Researcher: The site on this Peptidase M41 domain-containing protein is mostly helical, with small and aromatic residues lying among charged ones. How does a binder cover the nonpolar surface while accommodating the polar groups?

The target sequence is: MEKVIDIANRAIADYGFRQAVIYGTSDIAAKWSLTDAEADVLSGPVLNELSTLPIPVQPADIPSEQARMAEMIMGLNS

The starting design, a 69-residue minibinder, is: SAFEAFESDEELLEELIRRIKENKKLIKEVERRKAEGDEGLDEDEAELIYNILKRAIKEAAEELRRRLQ

In silico complex, binder last:
């Protein structure tokens, strides 16, 4: 899931990239060579969390939002 | 007549128009970042983002046209 975490971290920090993930999830999955399991996590729970974020995420909040997302993704593997 | 459909269509049209405007703004930002060599956005990634957002705009415009038929 390291690739999924990297994609999510960038989507939290960069609103343009976030929109690309939301609208072109399969294109992102192909570009990063995600497995089916990784793509399912990206297209399901990760997209759901990205859709709830402020536009934009304030710079002071980025590290905590990234940590919360990463913990959620790692919990799915556990 | 489809007055209730117009109210539903109006809400959908407003959302599609908002998404088109926002994605066009983001495309201009991606183009500026690509031209200025903005760190964290290499040329391949900028091209990917650009193409995804253009497609999203095209699909929203097609949905608008389909709803107005």
């Amino acid at each position: 899931m390291e690739k999924v975490i990297d994609i999510a971290n960038r989507a939290i920090a960069d609103y343009g990239f976030r929109q690309a993930v939301i609208y072109g999830t399969s294109d992102i999955a192909a570009k990063w060579s995600l497995t089916d399991a990784e793509a399912d996590v990206l297209s399901g729970p990760v997209l759901n969390e990205l859709s709830t974020l402020p536009i934009p995420v304030q710079p002071a909040d980025i590290p905590s939002e990234q940590a919360r997302m990463a913990e959620m993704i790692m919990g799915l593997n556990s | 007549s489809a007055f209730e459909a117009f109210e539903s269509d109006e809400e959908l049209l407003e959302e599609l128009i908002r998404r088109i405007k926002e994605n066009k703004k983001l495309i201009k930002e991606v183009e500026r970042r690509k031209a200025e060599g903005d760190e964290g956005l290499d040329e391949d990634e900028a091209e990917l983002i650009y193409n995804i957002l253009k497609r999203a705009i095209k699909e929203a415009a097609e949905e608008l046209r389909r709803r107005l038929q």

Modeller: It begins with its second helix against target Ala20, Tyr23 and their neighbours, and its first near target Tyr15 and Gln19. All structures and binding effects here are computed, not measured.

Researcher: Do the binder changes Asp9 to Asn, Glu22 to Phe and Gly40 to Asp make it stickier?

Modeller: Yes, it is predicted to be stickier. Glu22 only grazes target Tyr15, whereas Phe22 rests on target Gly16, whose lack of a side chain may leave room for a ring. Positions 9 and 40 make no lasting contact before or after. The pose shifts: binder Leu26 leaves the target, while binder Glu15, Arg18 and Arg19 gain contacts with target Tyr15, Ile55 and Gln19, respectively. Credit cannot be divided, and all three changes enter the incumbent, our best design so far.

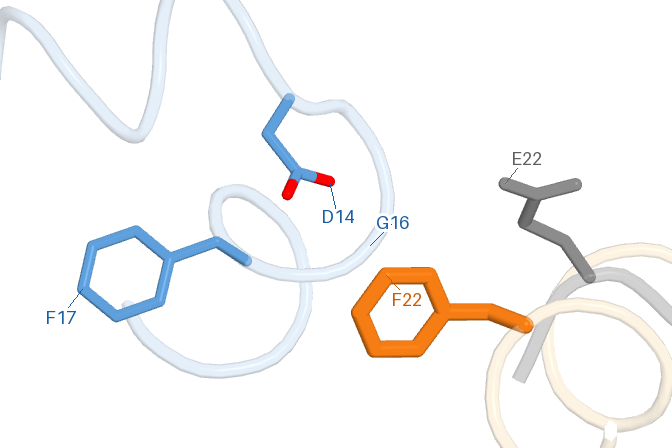
Glu22 to Phe near target Asp14, Gly16 and Phe17, with the old binder laid onto the new pose, the old side chain gray, the new one orange and target residues blue. Here and below, any dashes link polar atoms that lie close in one sampled model; the text follows the consensus of the predictions, so the two can differ.

Researcher: Can I order Phe22 to Asp with Ala56 to Val without losing binding?

Modeller: No, predicted binding drops sharply, and the mutant has no reliable pose. Asp would put a charge where the ring covers target Gly16, and Val adds bulk where Ala56 meets target Tyr23. Either could be responsible.

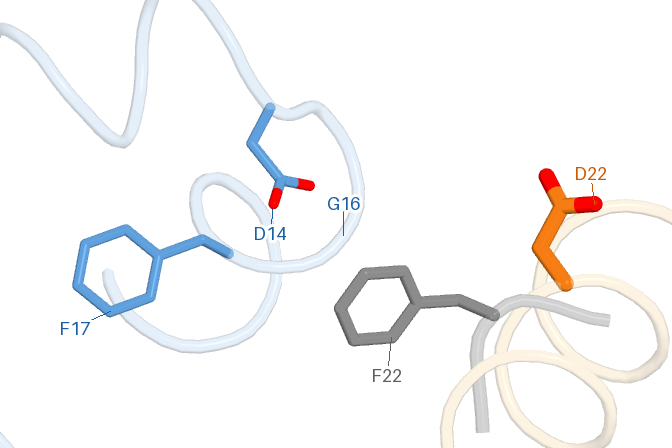
Phe22 to Asp near target Asp14, Gly16 and Phe17, with the mutant laid onto the incumbent's pose.

Researcher: Should Ile52 to Arg with Leu53 to Phe be avoided?

Modeller: Yes, computed binding falls steeply, with no dependable placement. Ile52 sits centrally against target Ala20, Tyr23, Gly24 and Ile28, and Leu53 against target Gln19 and Ala20. A long charged chain and a large ring may both fit poorly in such close quarters.

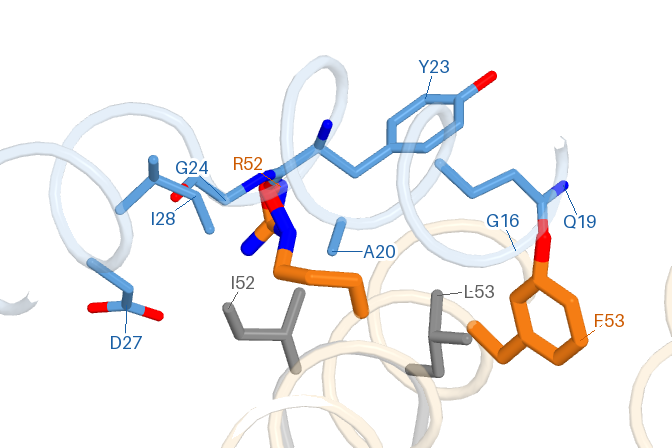
Ile52 to Arg and Leu53 to Phe among target Gln19, Ala20, Tyr23, Gly24 and Ile28.

Researcher: Does Ile49 to Lys with Leu53 to Ile gain affinity?

Modeller: No, predicted affinity is far lower, and the pose is uncertain. Ile49 lies against target Phe17, where Lys would bring a charge onto a nonpolar surface. That seems more disruptive than exchanging Leu for its isomer beside target Ala20, but this mutant cannot separate them.

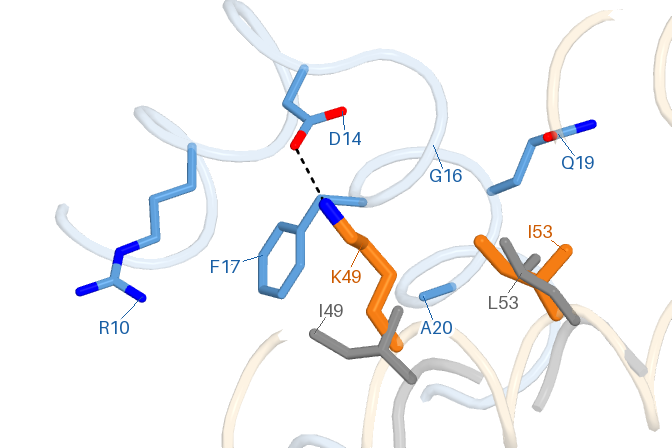
Ile49 to Lys and Leu53 to Ile near target Phe17, Gln19 and Ala20.

Researcher: Do Phe22 to Leu, Arg55 to Ile and Glu59 to Leu improve binding?

Modeller: No, modelled binding is much worse, and no convincing complex emerges. The changes remove the ring over target Gly16, Arg55's salt bridge to target Asp27 and Glu59's hydrogen bond to target Tyr23. Aliphatic chains cannot replace those polar bonds, though which loss matters is unclear.

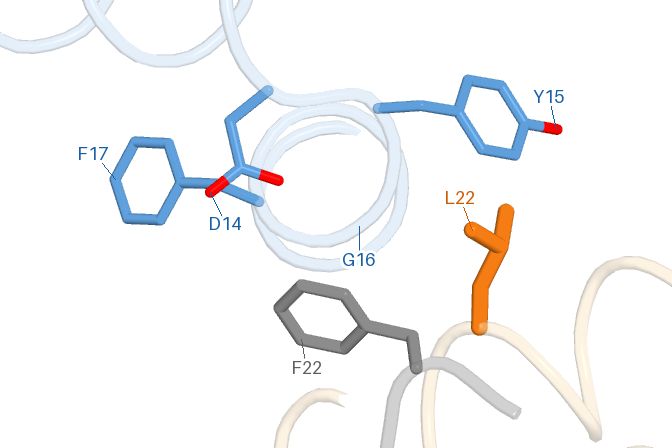
Phe22 to Leu near target Tyr15, Gly16 and Phe17, with the mutant laid onto the incumbent's pose.

Researcher: Is the binder stickier with Leu48 to Ile, Arg55 to Gln and Glu59 to Arg?

Modeller: No, it is predicted to be far less sticky, without a trustworthy pose. Leu48 lies along target Asp27 and Lys31, and Ile branches closer to the backbone, which may spoil that fit. The other changes remove the charge facing target Asp27 and reverse the one beside target Tyr23, so blame is unassigned.

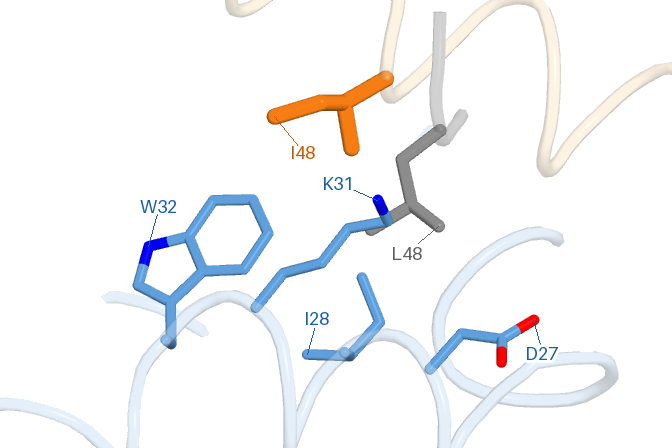
Leu48 to Ile near target Asp27, Ile28, Lys31 and Trp32.

Researcher: Can I safely order Glu47 to Leu with Leu53 to Ile?

Modeller: Yes, predicted binding improves, and both changes join the incumbent. Position 47 has no stable target contact either way, and Ile53 meets target Gln19 and Ala20 just as Leu does, so the contacts don't explain the gain. Since Ile53 is tolerated here, Lys49 becomes the likelier culprit in the earlier pair.

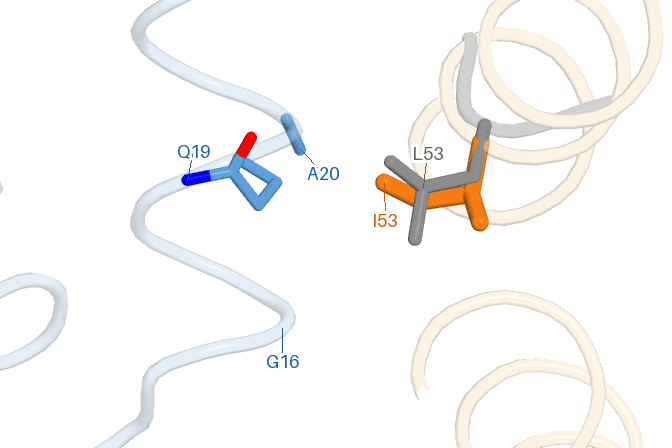
Leu53 to Ile beside target Gly16, Gln19 and Ala20.

Researcher: Should I avoid Arg19 to Lys with Glu45 to Phe?

Modeller: Yes, computed binding drops. Lys19 keeps Arg's hydrogen bond to target Gln19 but loses the one to target Tyr23. Phe45 contacts target Phe17, Lys31 and Trp32 but gives up Glu's salt bridge to target Arg10. Binder Asp42 also loses its bridge to target Lys31. The added packing apparently fails to repay the polar losses.

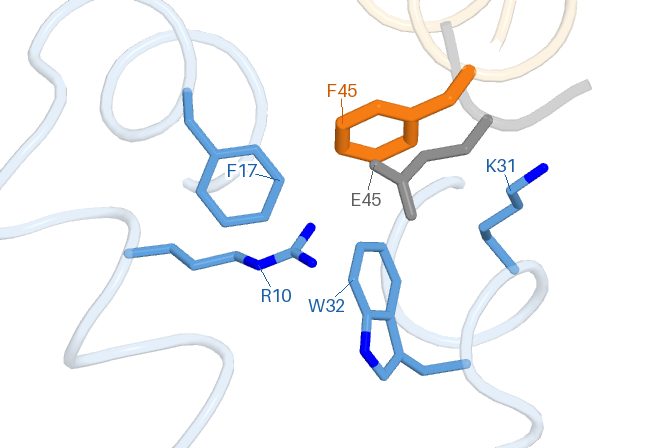
Glu45 to Phe among target Arg10, Phe17, Lys31 and Trp32.

Researcher: Is Glu15 to Met with Ile53 to Asn a gain in affinity?

Modeller: No, predicted affinity falls greatly. Glu15, in the first helix, hydrogen-bonds to target Tyr15 and lies against it, while Met merely brushes target Gln19. Asn53 only skims target Gln19 and Ala20, which Ile covers. Losing a polar bond and losing nonpolar packing could each contribute.

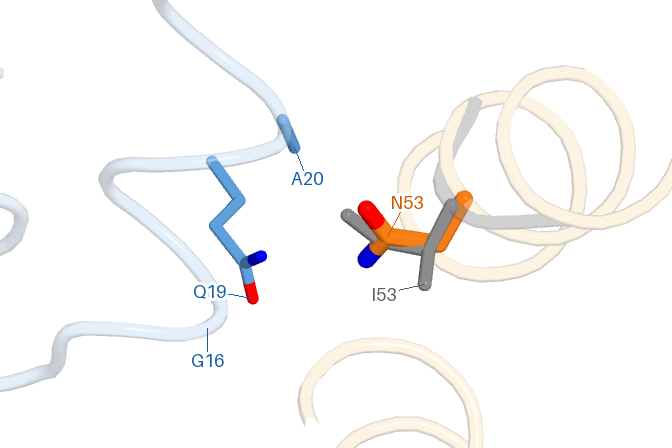
Ile53 to Asn beside target Gly16, Gln19 and Ala20.

Researcher: Does it bind better with Phe22 to Trp, Ile52 to Val and Ala56 to Val?

Modeller: No, it is expected to bind far worse. Trp22 covers target Tyr15 as well as Gly16, but binder Glu15 loses that tyrosine, and the bridge from binder Asp42 to target Lys31 disappears. The shorter Val52 touches target Asp27 but no longer reaches target Tyr23 or Ile28, while Val56 still meets Tyr23. Thinner central packing is one possible cause.

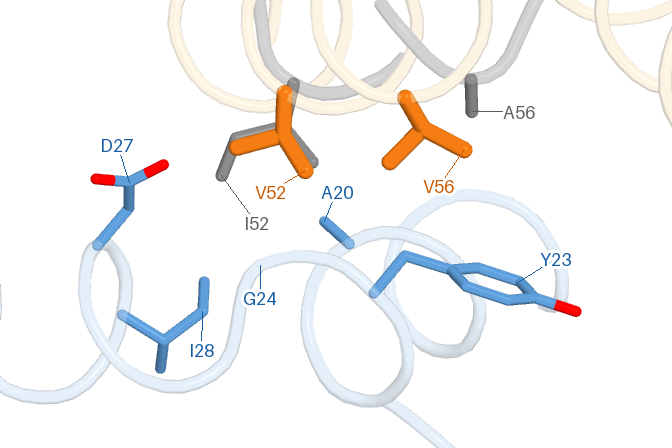
Ile52 to Val and Ala56 to Val near target Ala20, Tyr23, Gly24 and Ile28.

Researcher: Does Glu45 to Gln alone make it stickier?

Modeller: No, it is modelled as much less sticky. Gln has nearly the same shape and still leans on target Trp32, but the salt bridge to target Arg10 is gone. That points to the negative charge itself, and fits the loss in the Phe45 mutant.

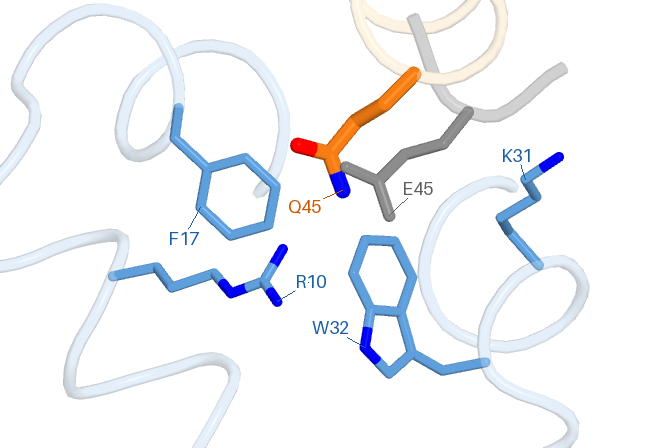
Glu45 to Gln near target Arg10, Phe17, Lys31 and Trp32.

Researcher: Can I order Phe6 to Ser without worrying?

Modeller: No, predicted binding drops. Phe6, in a binder loop, only glances off target Tyr15 and Ile55, and Ser makes no persistent contact. So faint a touch hardly explains the result, though the ring might support the binder's own structure.

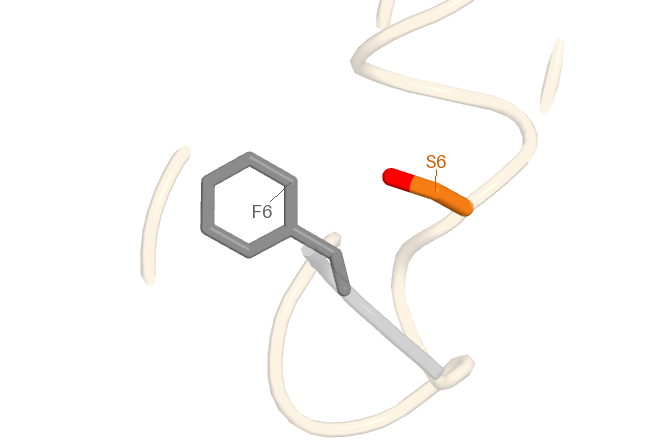
Phe6 to Ser, with the old binder laid onto the new pose and no target residue close enough to draw.

Researcher: Should Phe22 to Leu with Glu59 to Val be avoided?

Modeller: Yes, computed binding declines. Leu22 spreads over target Tyr15, Gly16 and Gln19, but binder Glu15 stops packing against Tyr15, and binder Ile53 against target Ala20. Glu59 now scarcely reaches target Tyr23, and Val makes no steady contact. I suspect position 22, although it isn't isolated.

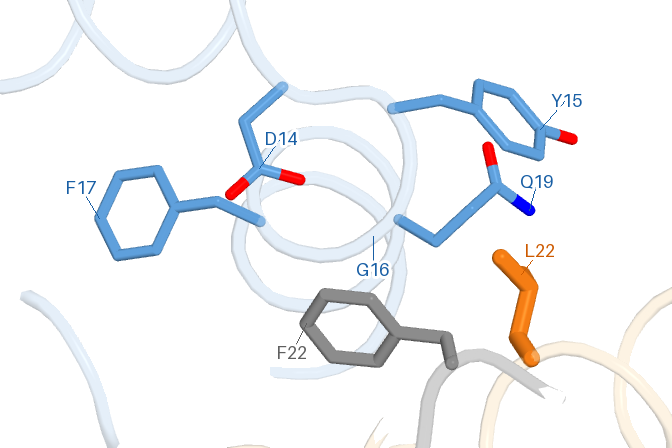
Phe22 to Leu near target Tyr15, Gly16 and Gln19.

Researcher: Is Phe22 to Met a gain-of-affinity change?

Modeller: No, predicted affinity is greatly reduced. Met leaves target Gly16 for target Tyr15 and Gln19. Binder Glu15 switches from Tyr15 to target Tyr23, and binder Asp42 loses target Lys31. Given the Leu and Trp mutants too, I infer that Phe's particular size and flat shape cover Gly16 without disturbing neighbouring contacts.

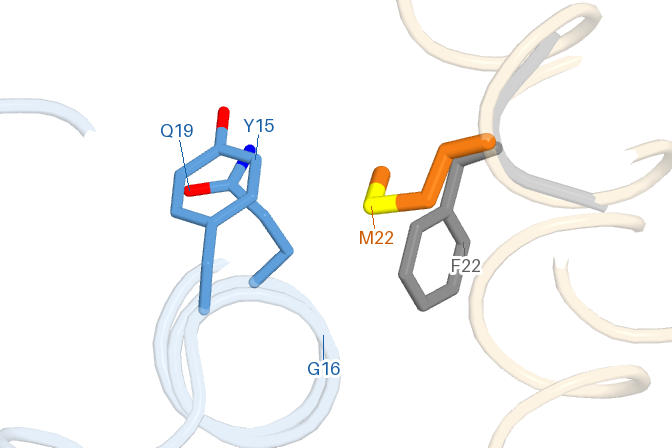
Phe22 to Met near target Tyr15, Gly16 and Gln19, with the old binder laid onto the new pose.

Researcher: Does Arg55 to Ala improve binding?

Modeller: No, predicted binding stays about the same, so the incumbent keeps Arg. Ala gives up the salt bridge to target Asp27 and makes no replacement contact. Water may compete well for those charges, leaving little net benefit. This also suggests that losing the bridge does not by itself explain the earlier Ile55 and Gln55 mutants.

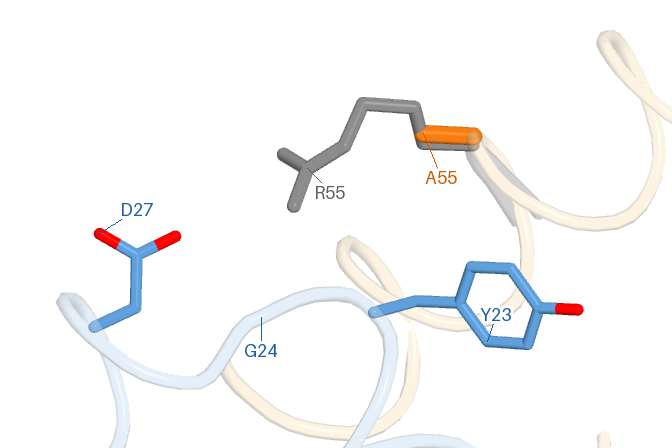
Arg55 to Ala near target Tyr23, Gly24 and Asp27.

Researcher: Does Arg19 to Leu make the binder stickier?

Modeller: Yes, it is predicted to be far stickier, and Leu19 enters the incumbent. In the first helix, Arg hydrogen-bonds to target Gln19 and Tyr23, whereas Leu makes nonpolar contact with both. Binder Phe3 and Glu15 also gain contact with Tyr23, the latter including a hydrogen bond. A compact, uncharged chain probably covers the ring at less cost in shedding water and lets its neighbours close in.

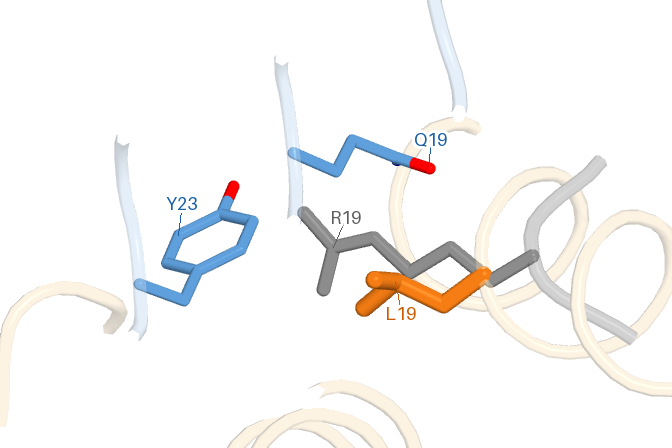
Arg19 to Leu beside target Gln19 and Tyr23.

Researcher: Can I order Glu15 to Asn without losing binding?

Modeller: No, expected binding falls sharply. Glu15 now hydrogen-bonds to target Tyr15, Gln19 and Tyr23 and lies against both rings. Asn retains only the bond to Tyr23. Shorter and neutral, it probably cannot span that polar cluster, and the earlier Met15 also lacks the carboxylate.

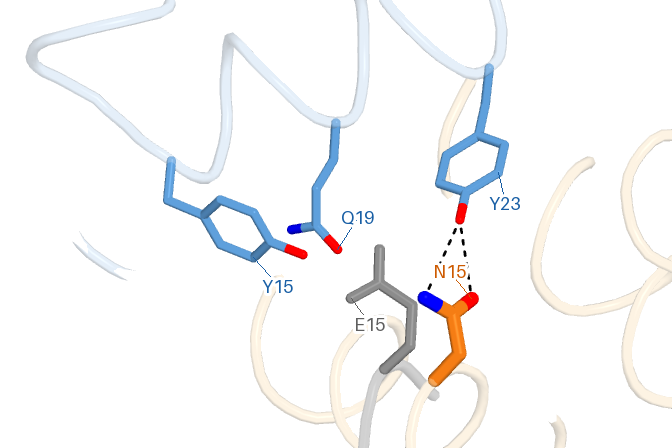
Glu15 to Asn among target Tyr15, Gln19 and Tyr23.

Researcher: Which design comes out best overall?

Modeller: The incumbent carrying Asp9 to Asn, Arg19 to Leu, Glu22 to Phe, Gly40 to Asp, Glu47 to Leu and Leu53 to Ile. Its predicted binding is far better than the starting design's, and its modelled interface is confident.

Its sequence is: SAFEAFESNEELLEELIRLIKFNKKLIKEVERRKAEGDEDLDEDEALLIYNIIKRAIKEAAEELRRRLQ

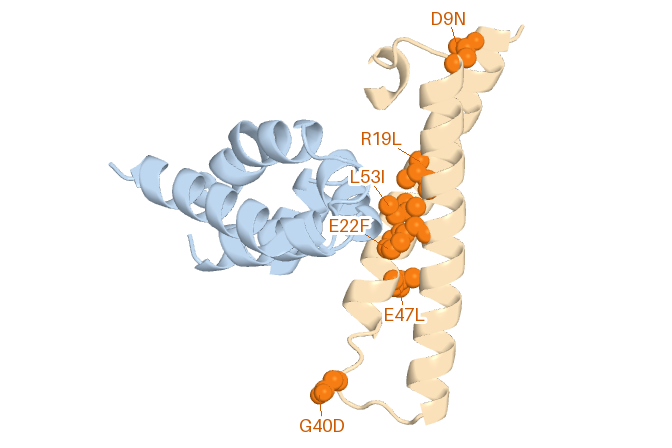
The whole final complex, with the target pale blue, the binder pale orange and side chains that differ from the start as orange spheres.

Researcher: What does this target want from a binder?

Modeller: The predictions favor a close-fitting nonpolar centre with specific acidic partners around it. In the binder's first helix, that means Leu19 against target Gln19 and Tyr23, Phe22 over target Gly16, and Glu15 reaching target Tyr15, Gln19 and Tyr23. In the second, it means Glu45 paired with target Arg10, each of these positions being supported by a single change.

They also favor isoleucines at binder positions 49, 52 and 53 across target Phe17 through Ile28, with Leu48 and Ala56 alongside, though that evidence comes from combined changes. Binder Phe6 is worth keeping despite its faint contact, while Arg55's salt bridge appears dispensable. They argue against putting charged or polar side chains in the nonpolar centre, neutralizing Glu15 or Glu45, or replacing Phe22 merely to touch more of the target.